The target is a germin-like protein from Pentapetalae.

Target sequence: MCPHTHPRGGEIIFVVDGALTVGTVDSNGKLYKNVLQKGDVFVFPKGLPHYQANFDKANKAVVVSAFGSSNAGTVSLPKNLFGSSIPDEVLTKAFKISADTVQQLRTGQN

Starting binder sequence: DLYEELAAAIVEMAVDRDYEEPVEIKKDGKVVLTLKLDPETGIIRVKSYGISDKELIRKMIKNFRSIGYNNANLIEI

Folding the sequences together gives this model.
């Protein structure tokens, strides 16, 4: 799953089977990354960017996912940054990339 | 109930990053679950003894819901 946030509730995950690659970025920009195995628990704090992905094409990861809100919400960072109407000039300046690169990233969100 | 105890311990470990001591949860005097937080990574390692995976999954979902994590589901990734 692409990097995202849950604006209204934190998330706890518990790995039942397989392996899951995770990471979260704190407010100082430090990445806490891990590969979770069966029996591992990880917490994604409310509002912080995080990702979870299974890079094993042969085996599924089975997890219990629990949110501290019935409506935690999900903000997808690539989709909301490049698939919205944020002006090109804001994105080119923020990411220090060309307008052509912004257009390529927007096309990838379709 | 030992599954409520498990869920509560997970929440405590997630909040207290300096929680270094392992937690043992017993049933009838025998250790059935252990939990250990790695404070550098934030991983909580849960090990079970004599509990089936299906039972553990079902109980975890129920008990997370009971402590305020109402949106708790089994998912495949």
């Amino acid at each position: 799953m692409c990097p995202h946030t849950h604006p209204r509730g934190g998330e706890i995950i518990f790995v039942v089977d397989g392996a899951l690659t995770v990471g979260t970025v704190d407010s100082n920009g430090k990445l806490y990354k891990n590969v979770l195995q069966k029996g591992d628990v990880f917490v994604f704090p409310k509002g912080l960017p995080h990702y979870q992905a299974n890079f094993d094409k042969a085996n599924k990861a089975v997890v219990v996912s629990a949110f501290g809100s019935s409506n935690a919400g999900t903000v997808s960072l690539p989709k909301n940054l490049f698939g919205s109407s944020i002006p090109d000039e804001v994105l080119t300046k923020a990411f220090k990339i060309s307008a052509d690169t912004v257009q390529q990233l927007r096309t990838g969100q379709n | 109930d030992l599954y409520e105890e498990l869920a509560a311990a997970i929440v405590e470990m997630a909040v207290d990053r300096d929680y270094e001591e392992p937690v043992e949860i017993k049933k009838d005097g025998k250790v059935v679950l252990t939990l250990k937080l790695d404070p550098e990574t934030g991983i909580i390692r849960v090990k079970s003894y004599g509990i089936s995976d299906k039972e553990l999954i079902r109980k975890m979902i129920k008990n997370f819901r009971s402590i305020g994590y109402n949106n708790a589901n089994l998912i495949e990734i």

Every structure and binding outcome here is predicted by computer rather than measured.

Would Y3F, V46I, A72I and N73Q together make the binder better? Binder Y3 has no steady contact, while strand residues V46, A72 and N73 meet target F14 and G39, A66, and S65, respectively. Probably, yes, and this becomes the working design. I46 trades target F14 for V41, the other changed positions keep their partners, and binder N70 gains a backbone hydrogen bond to target F67. Larger side chains may fill the interface better, but no single change can take the credit.

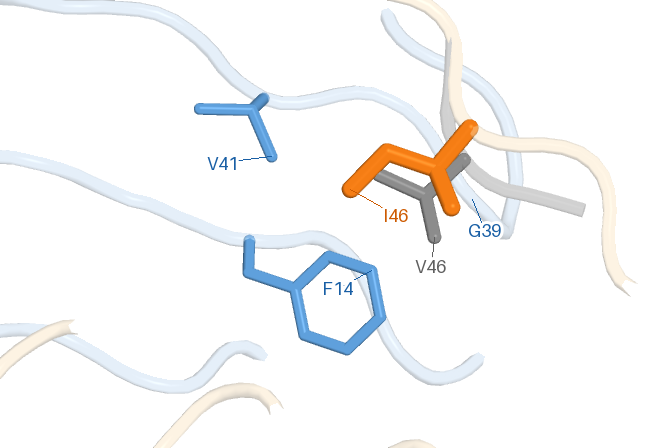
V46I near target F14, G39 and V41, with the old side chain gray, the new one orange and target residues blue. In every panel, a dashed line is a polar contact in that particular model; the text follows the consensus of the predictions, so the two can differ.

Is the N71D variant worse at binding than the working design? Binder N71, on the last strand, lies against target F67 and hydrogen-bonds to the backbones of F67 and S69. No, they are predicted to be comparable, so N71 stays. Aspartate keeps the F67 backbone bond and touches target S70 instead of S69, apparently an even trade.

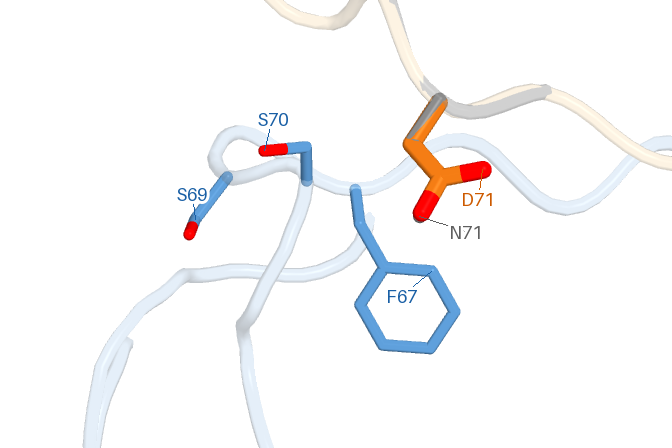
N71D beside target F67, S69 and S70.

How would binding shift if the binder took on F64T? F64, in its second helix, covers target I12, F14, V64 and A66. It would likely weaken greatly, and the change is dropped. No reliable complex emerges, perhaps because threonine is too small and polar for this hydrophobic patch.

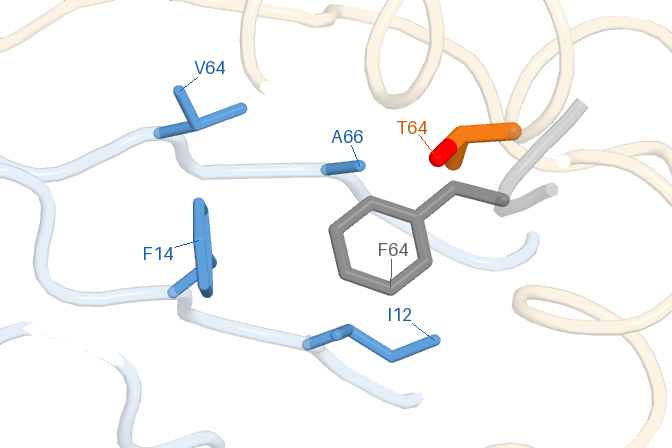
F64T near target I12, F14, V64 and A66.

Is I43T a gain or a loss for binding? Binder I43, on the third strand, touches target N34, L36, D40 and F42. Seemingly a large gain, and it joins the working design. Threonine loses F42 but keeps L36 and D40 and hydrogen-bonds to N34. A small, strand-friendly residue with a hydroxyl probably suits this partly polar spot.

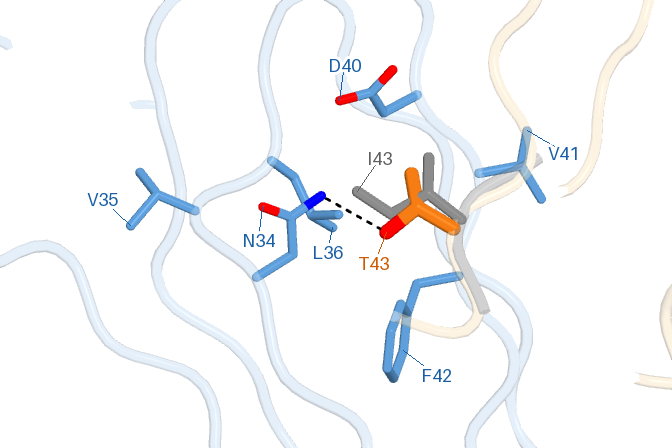
I43T among target N34, L36, D40 and F42.

With I57L and Q73N, would the binder hold on more firmly? Its helical I57 rests on target V16, and its Q73 pairs backbones with target S65. No, the predicted hold is about as firm, and neither is kept. Leucine shifts to target F14, swapping one hydrophobic partner for another, while the S65 bond survives, presumably because it needs only backbone.

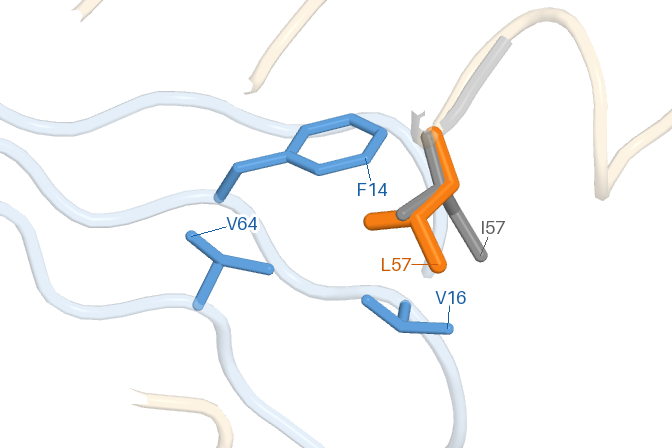
I57L near target F14, V16 and V64.

Would Y69M improve the binder? Its loop residue Y69 spreads over target G10, E11, I12, A66, F67 and G68. Probably not; it looks unchanged, so tyrosine stays. Methionine gives up G10 and E11 but holds the rest, suggesting that hydrophobic cover matters more here than an aromatic ring.

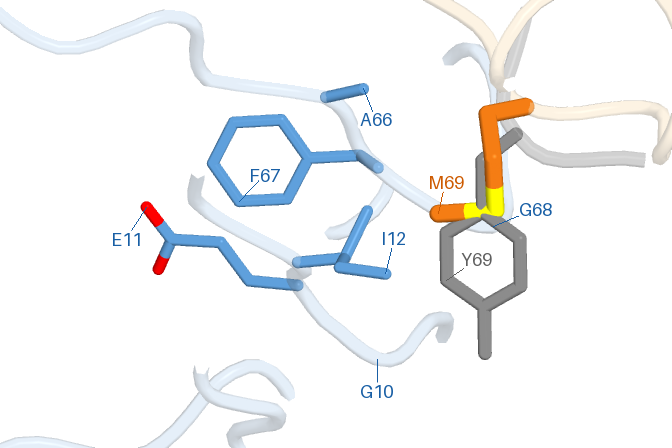
Y69M over target G10 to I12 and A66 to G68.

Does a variant with F64L and N71D bind worse than the working design? Binder F64 sits on target I12, F14, V64 and A66, and binder N71 meets target F67 and S69. No, it is predicted to bind better, and both changes carry forward. Leucine touches just target I12 and A66, aspartate reaches target S70, and binder I10 now meets target I12. Since N71D alone was neutral earlier, leucine may supply a better fit, though the pair could act together.

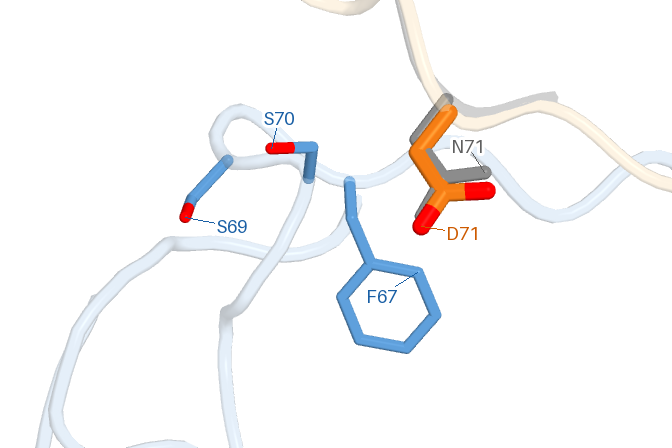
N71D with target F67, S69 and S70.

What would R17P and N70P do to binding? Both are in binder loops, where R17 leans on target Y32 and N70 makes a backbone hydrogen bond to target F67. It would likely weaken, so both are set aside. P17 has no steady contact, and P70 touches target G68, S69 and S70 without the F67 bond. Proline lacks a backbone NH and stiffens the chain, which may matter at either site.

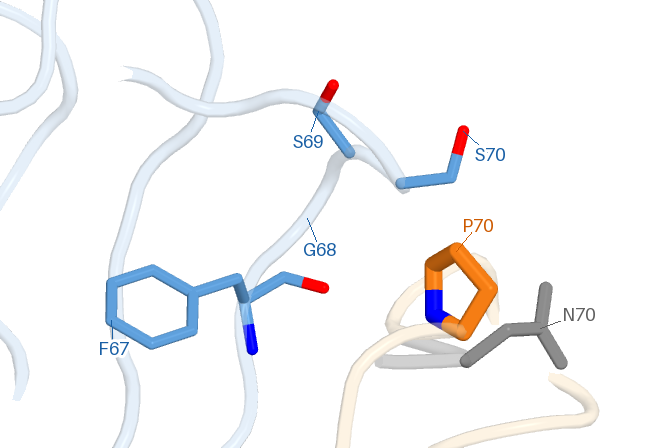
N70P beside target F67, G68, S69 and S70.

Do R17L, P39E, T41I and L64F add up to a gain or a loss? In the binder's loops, R17 touches target Y32, P39 only grazes it, and T41 meets target N34; helical L64 covers target I12 and A66. Seemingly a large loss, and none is kept. I41 adds target K33 and F64 regains target F14 and V64, but L17 lets go of Y32, and binder I10 and A14 lose their contacts. The first helix may be displaced, though which change is responsible is unclear.

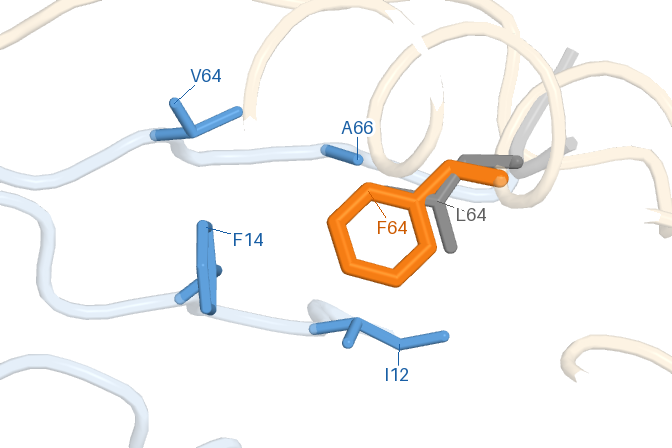
L64F near target I12, F14, V64 and A66.

Would I44F and I72S give a firmer hold? On the binder's strands, I44 lies against target V41 and pairs with its backbone, while I72 touches target A66. No, the predicted hold is far weaker, and both isoleucines stay. Those contacts persist and F44 adds target V43, although binder I10 loses target I12. The contacts hardly explain so large a drop; a crowding ring or lost hydrophobic bulk could contribute.

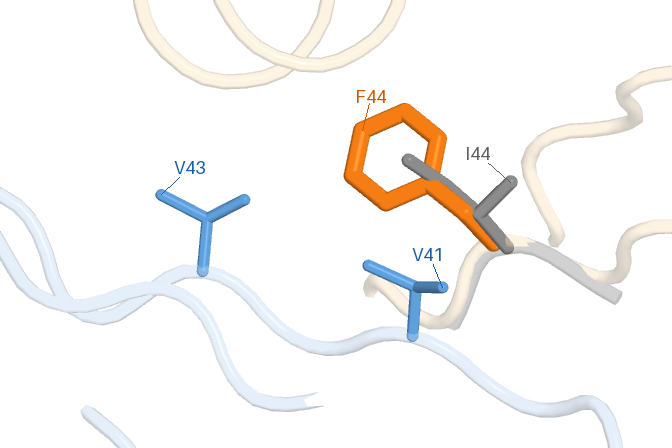
I44F beside target V41 and V43.

Would R17M, G42Q, N70W and D71N make the binder better? Its R17 touches target Y32, G42 skims target Y32, V41 and F42, N70 and D71 bond to the backbone of target F67, and D71 also meets target S70. Probably not; it looks much worse, and the set is dropped. Q42 replaces position 17 against Y32, and W70 reaches target S69 and S70, but N71 loses its backbone bond and binder L64 leaves its patch. The added bulk may unseat this region.

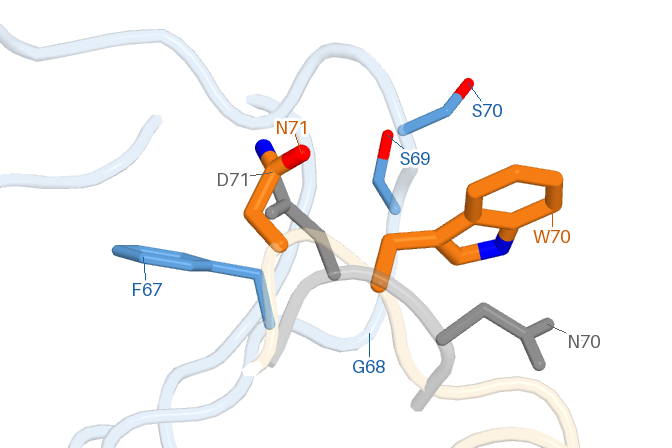
D71N and N70W along target F67 to S70.

Is the variant with D71N and I77V a poorer binder than the working design? Binder D71 meets target F67 and S70, while terminal I77 rests on target L20 and hydrogen-bonds to target N54 and A61. Yes, it is predicted to be worse, so neither is adopted. N71 returns to its earlier contacts, and V77 keeps all of isoleucine's partners. Because asparagine and aspartate were comparable before, the shorter valine is a suspect, though the contacts show no clear cause.

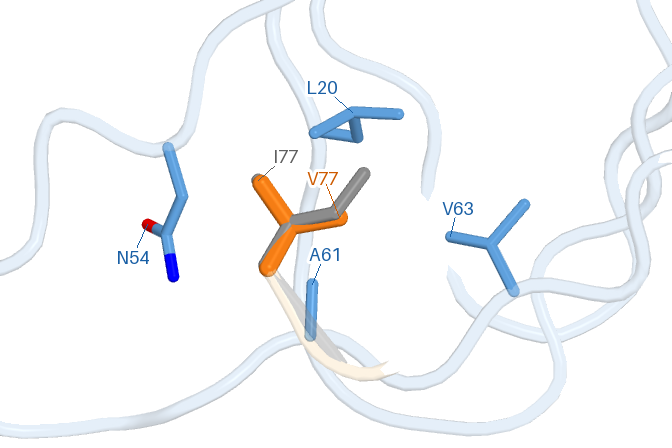
I77V near target L20, N54, A61 and V63.

How would binding respond to D71F? Binder D71 bonds to the backbone of target F67 and touches target S70. It would likely weaken, and aspartate stays. Phenylalanine keeps the bond and spreads across target F67 to S70, yet binder I10 loses target I12 and V41. A large ring on this small, polar loop may tilt the binder.

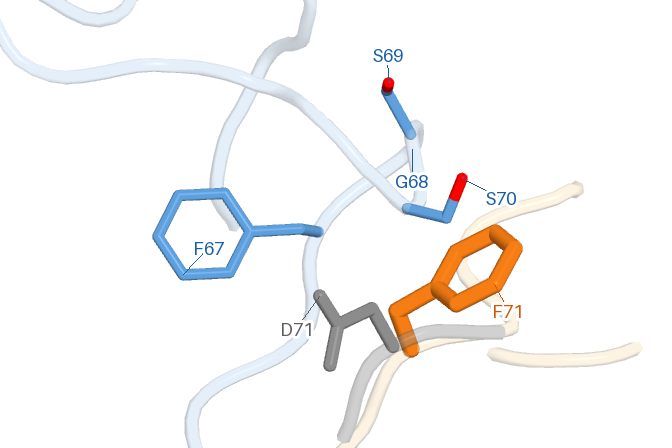
D71F against target F67, G68, S69 and S70.

Are A14L, E40I, L64K and I77V together a gain or a loss? Binder A14, in the first helix, touches target V43, E40 brushes target Y32, L64 covers target I12 and A66, and I77 meets target L20, N54 and A61. Seemingly a large loss, and all are discarded. No dependable complex is predicted. Burying lysine's charge in the hydrophobic patch is a plausible cause, but it is not tested alone.

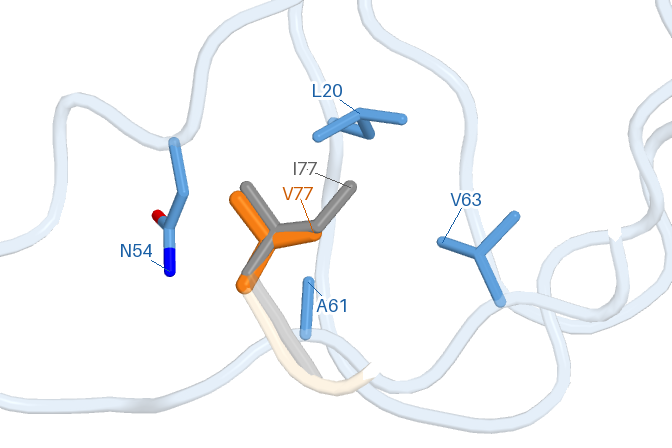
I77V with target L20, N54, A61 and V63.

With P39I, E40Y, I44L and I77L, would the binder grip more firmly? Its P39 and E40 hardly reach target Y32, I44 pairs with target V41, and I77 meets target L20, N54 and A61. No, less firmly by prediction, so the working design stands. All four positions keep their contacts, but binder I10 loses its partners and binder I75 shifts its packing from target V63 to S65. Leucine may suit these strands less well than beta-branched isoleucine.

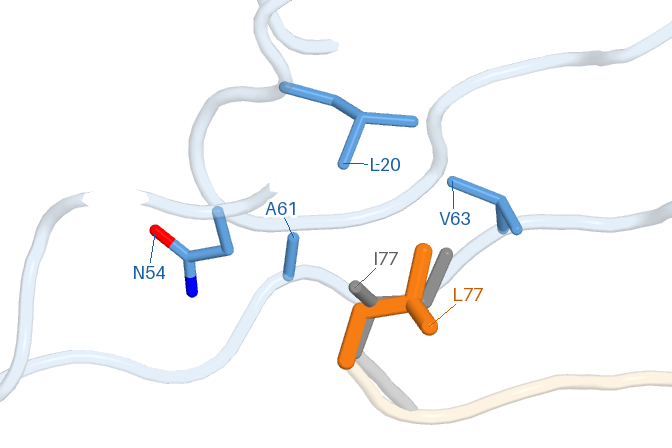
I77L near target L20, N54, A61 and V63.

Would L56D and I77V improve the binder? L56, in its second helix, lies on target F14, and its I77 meets target L20, N54 and A61. Probably not; it looks far worse, and neither is kept. The model finds no convincing arrangement. Since an earlier design carrying V77 still docked, the likelier cause is a charge placed against the F14 ring.

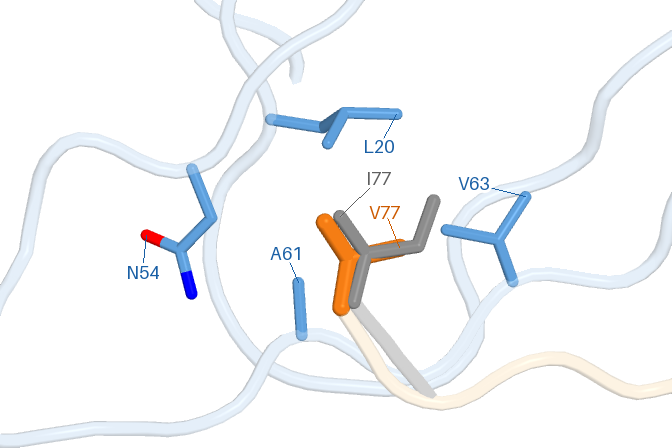
I77V beside target L20, N54, A61 and V63.

Do D53M, Y69N, D71E and I75L leave binding worse than in the working design? Binder D53 forms a salt bridge with target K38, Y69 covers target I12 and A66 to G68, D71 meets target F67 and S70, and I75 pairs with and packs against target V63. Yes, far worse by prediction, and they are dropped. M53 trades the bridge for target F14 and G39, N69 only skims the target loop, and E71 and L75 keep their backbone bonds. Binder I10 and L64 also leave target I12, so lost hydrophobic cover and the broken bridge may both contribute.

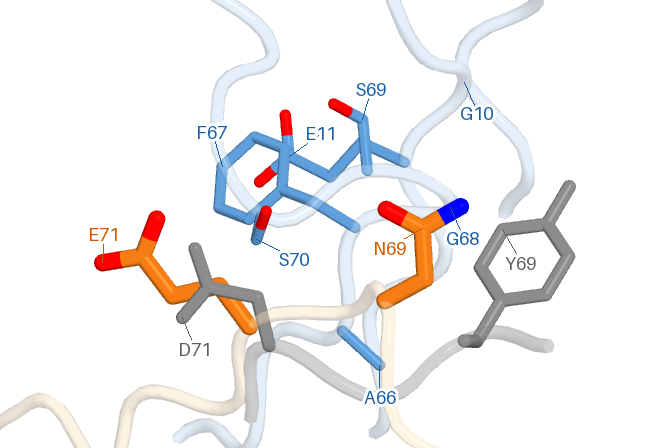
D71E and Y69N near target G10, E11 and A66 to S70.

The best design overall carries Y3F, I43T, V46I, F64L, N71D, A72I and N73Q, and is predicted to bind far better than the start.

Final binder sequence: DLFEELAAAIVEMAVDRDYEEPVEIKKDGKVVLTLKLDPETGTIRIKSYGISDKELIRKMIKNLRSIGYNDIQLIEI

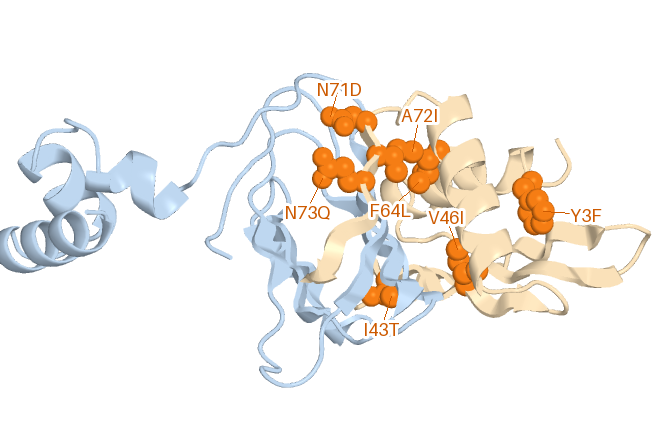
The final complex, with the target pale blue, the binder pale orange and side chains that differ from the start as orange spheres.

The predictions favor a binder that pairs with two target strands: binder I44 and I46 with target V41 and G39, and binder residues 70 to 77 with target F67, S65, V63 and A61. Between them, target I12, F14, V16 and A66 appear to want hydrophobic cover, supplied by binder I10, L56, I57, M60, L64, Y69 and I72. Leucine looks best at 64, and methionine is tolerated at 69.

At the polar margins, the clearest predicted gain is threonine at binder 43, hydrogen-bonding to target N34. The best design also keeps salt bridges from binder R45 and D53 to target D40 and K38, and a small polar residue at 71. The predictions argue against a small polar residue at binder 64 and a large ring at 71. More tentatively, since these changes come in groups, they discourage charges at 56 or 64, proline at 70, and replacing R17, I44 or I77.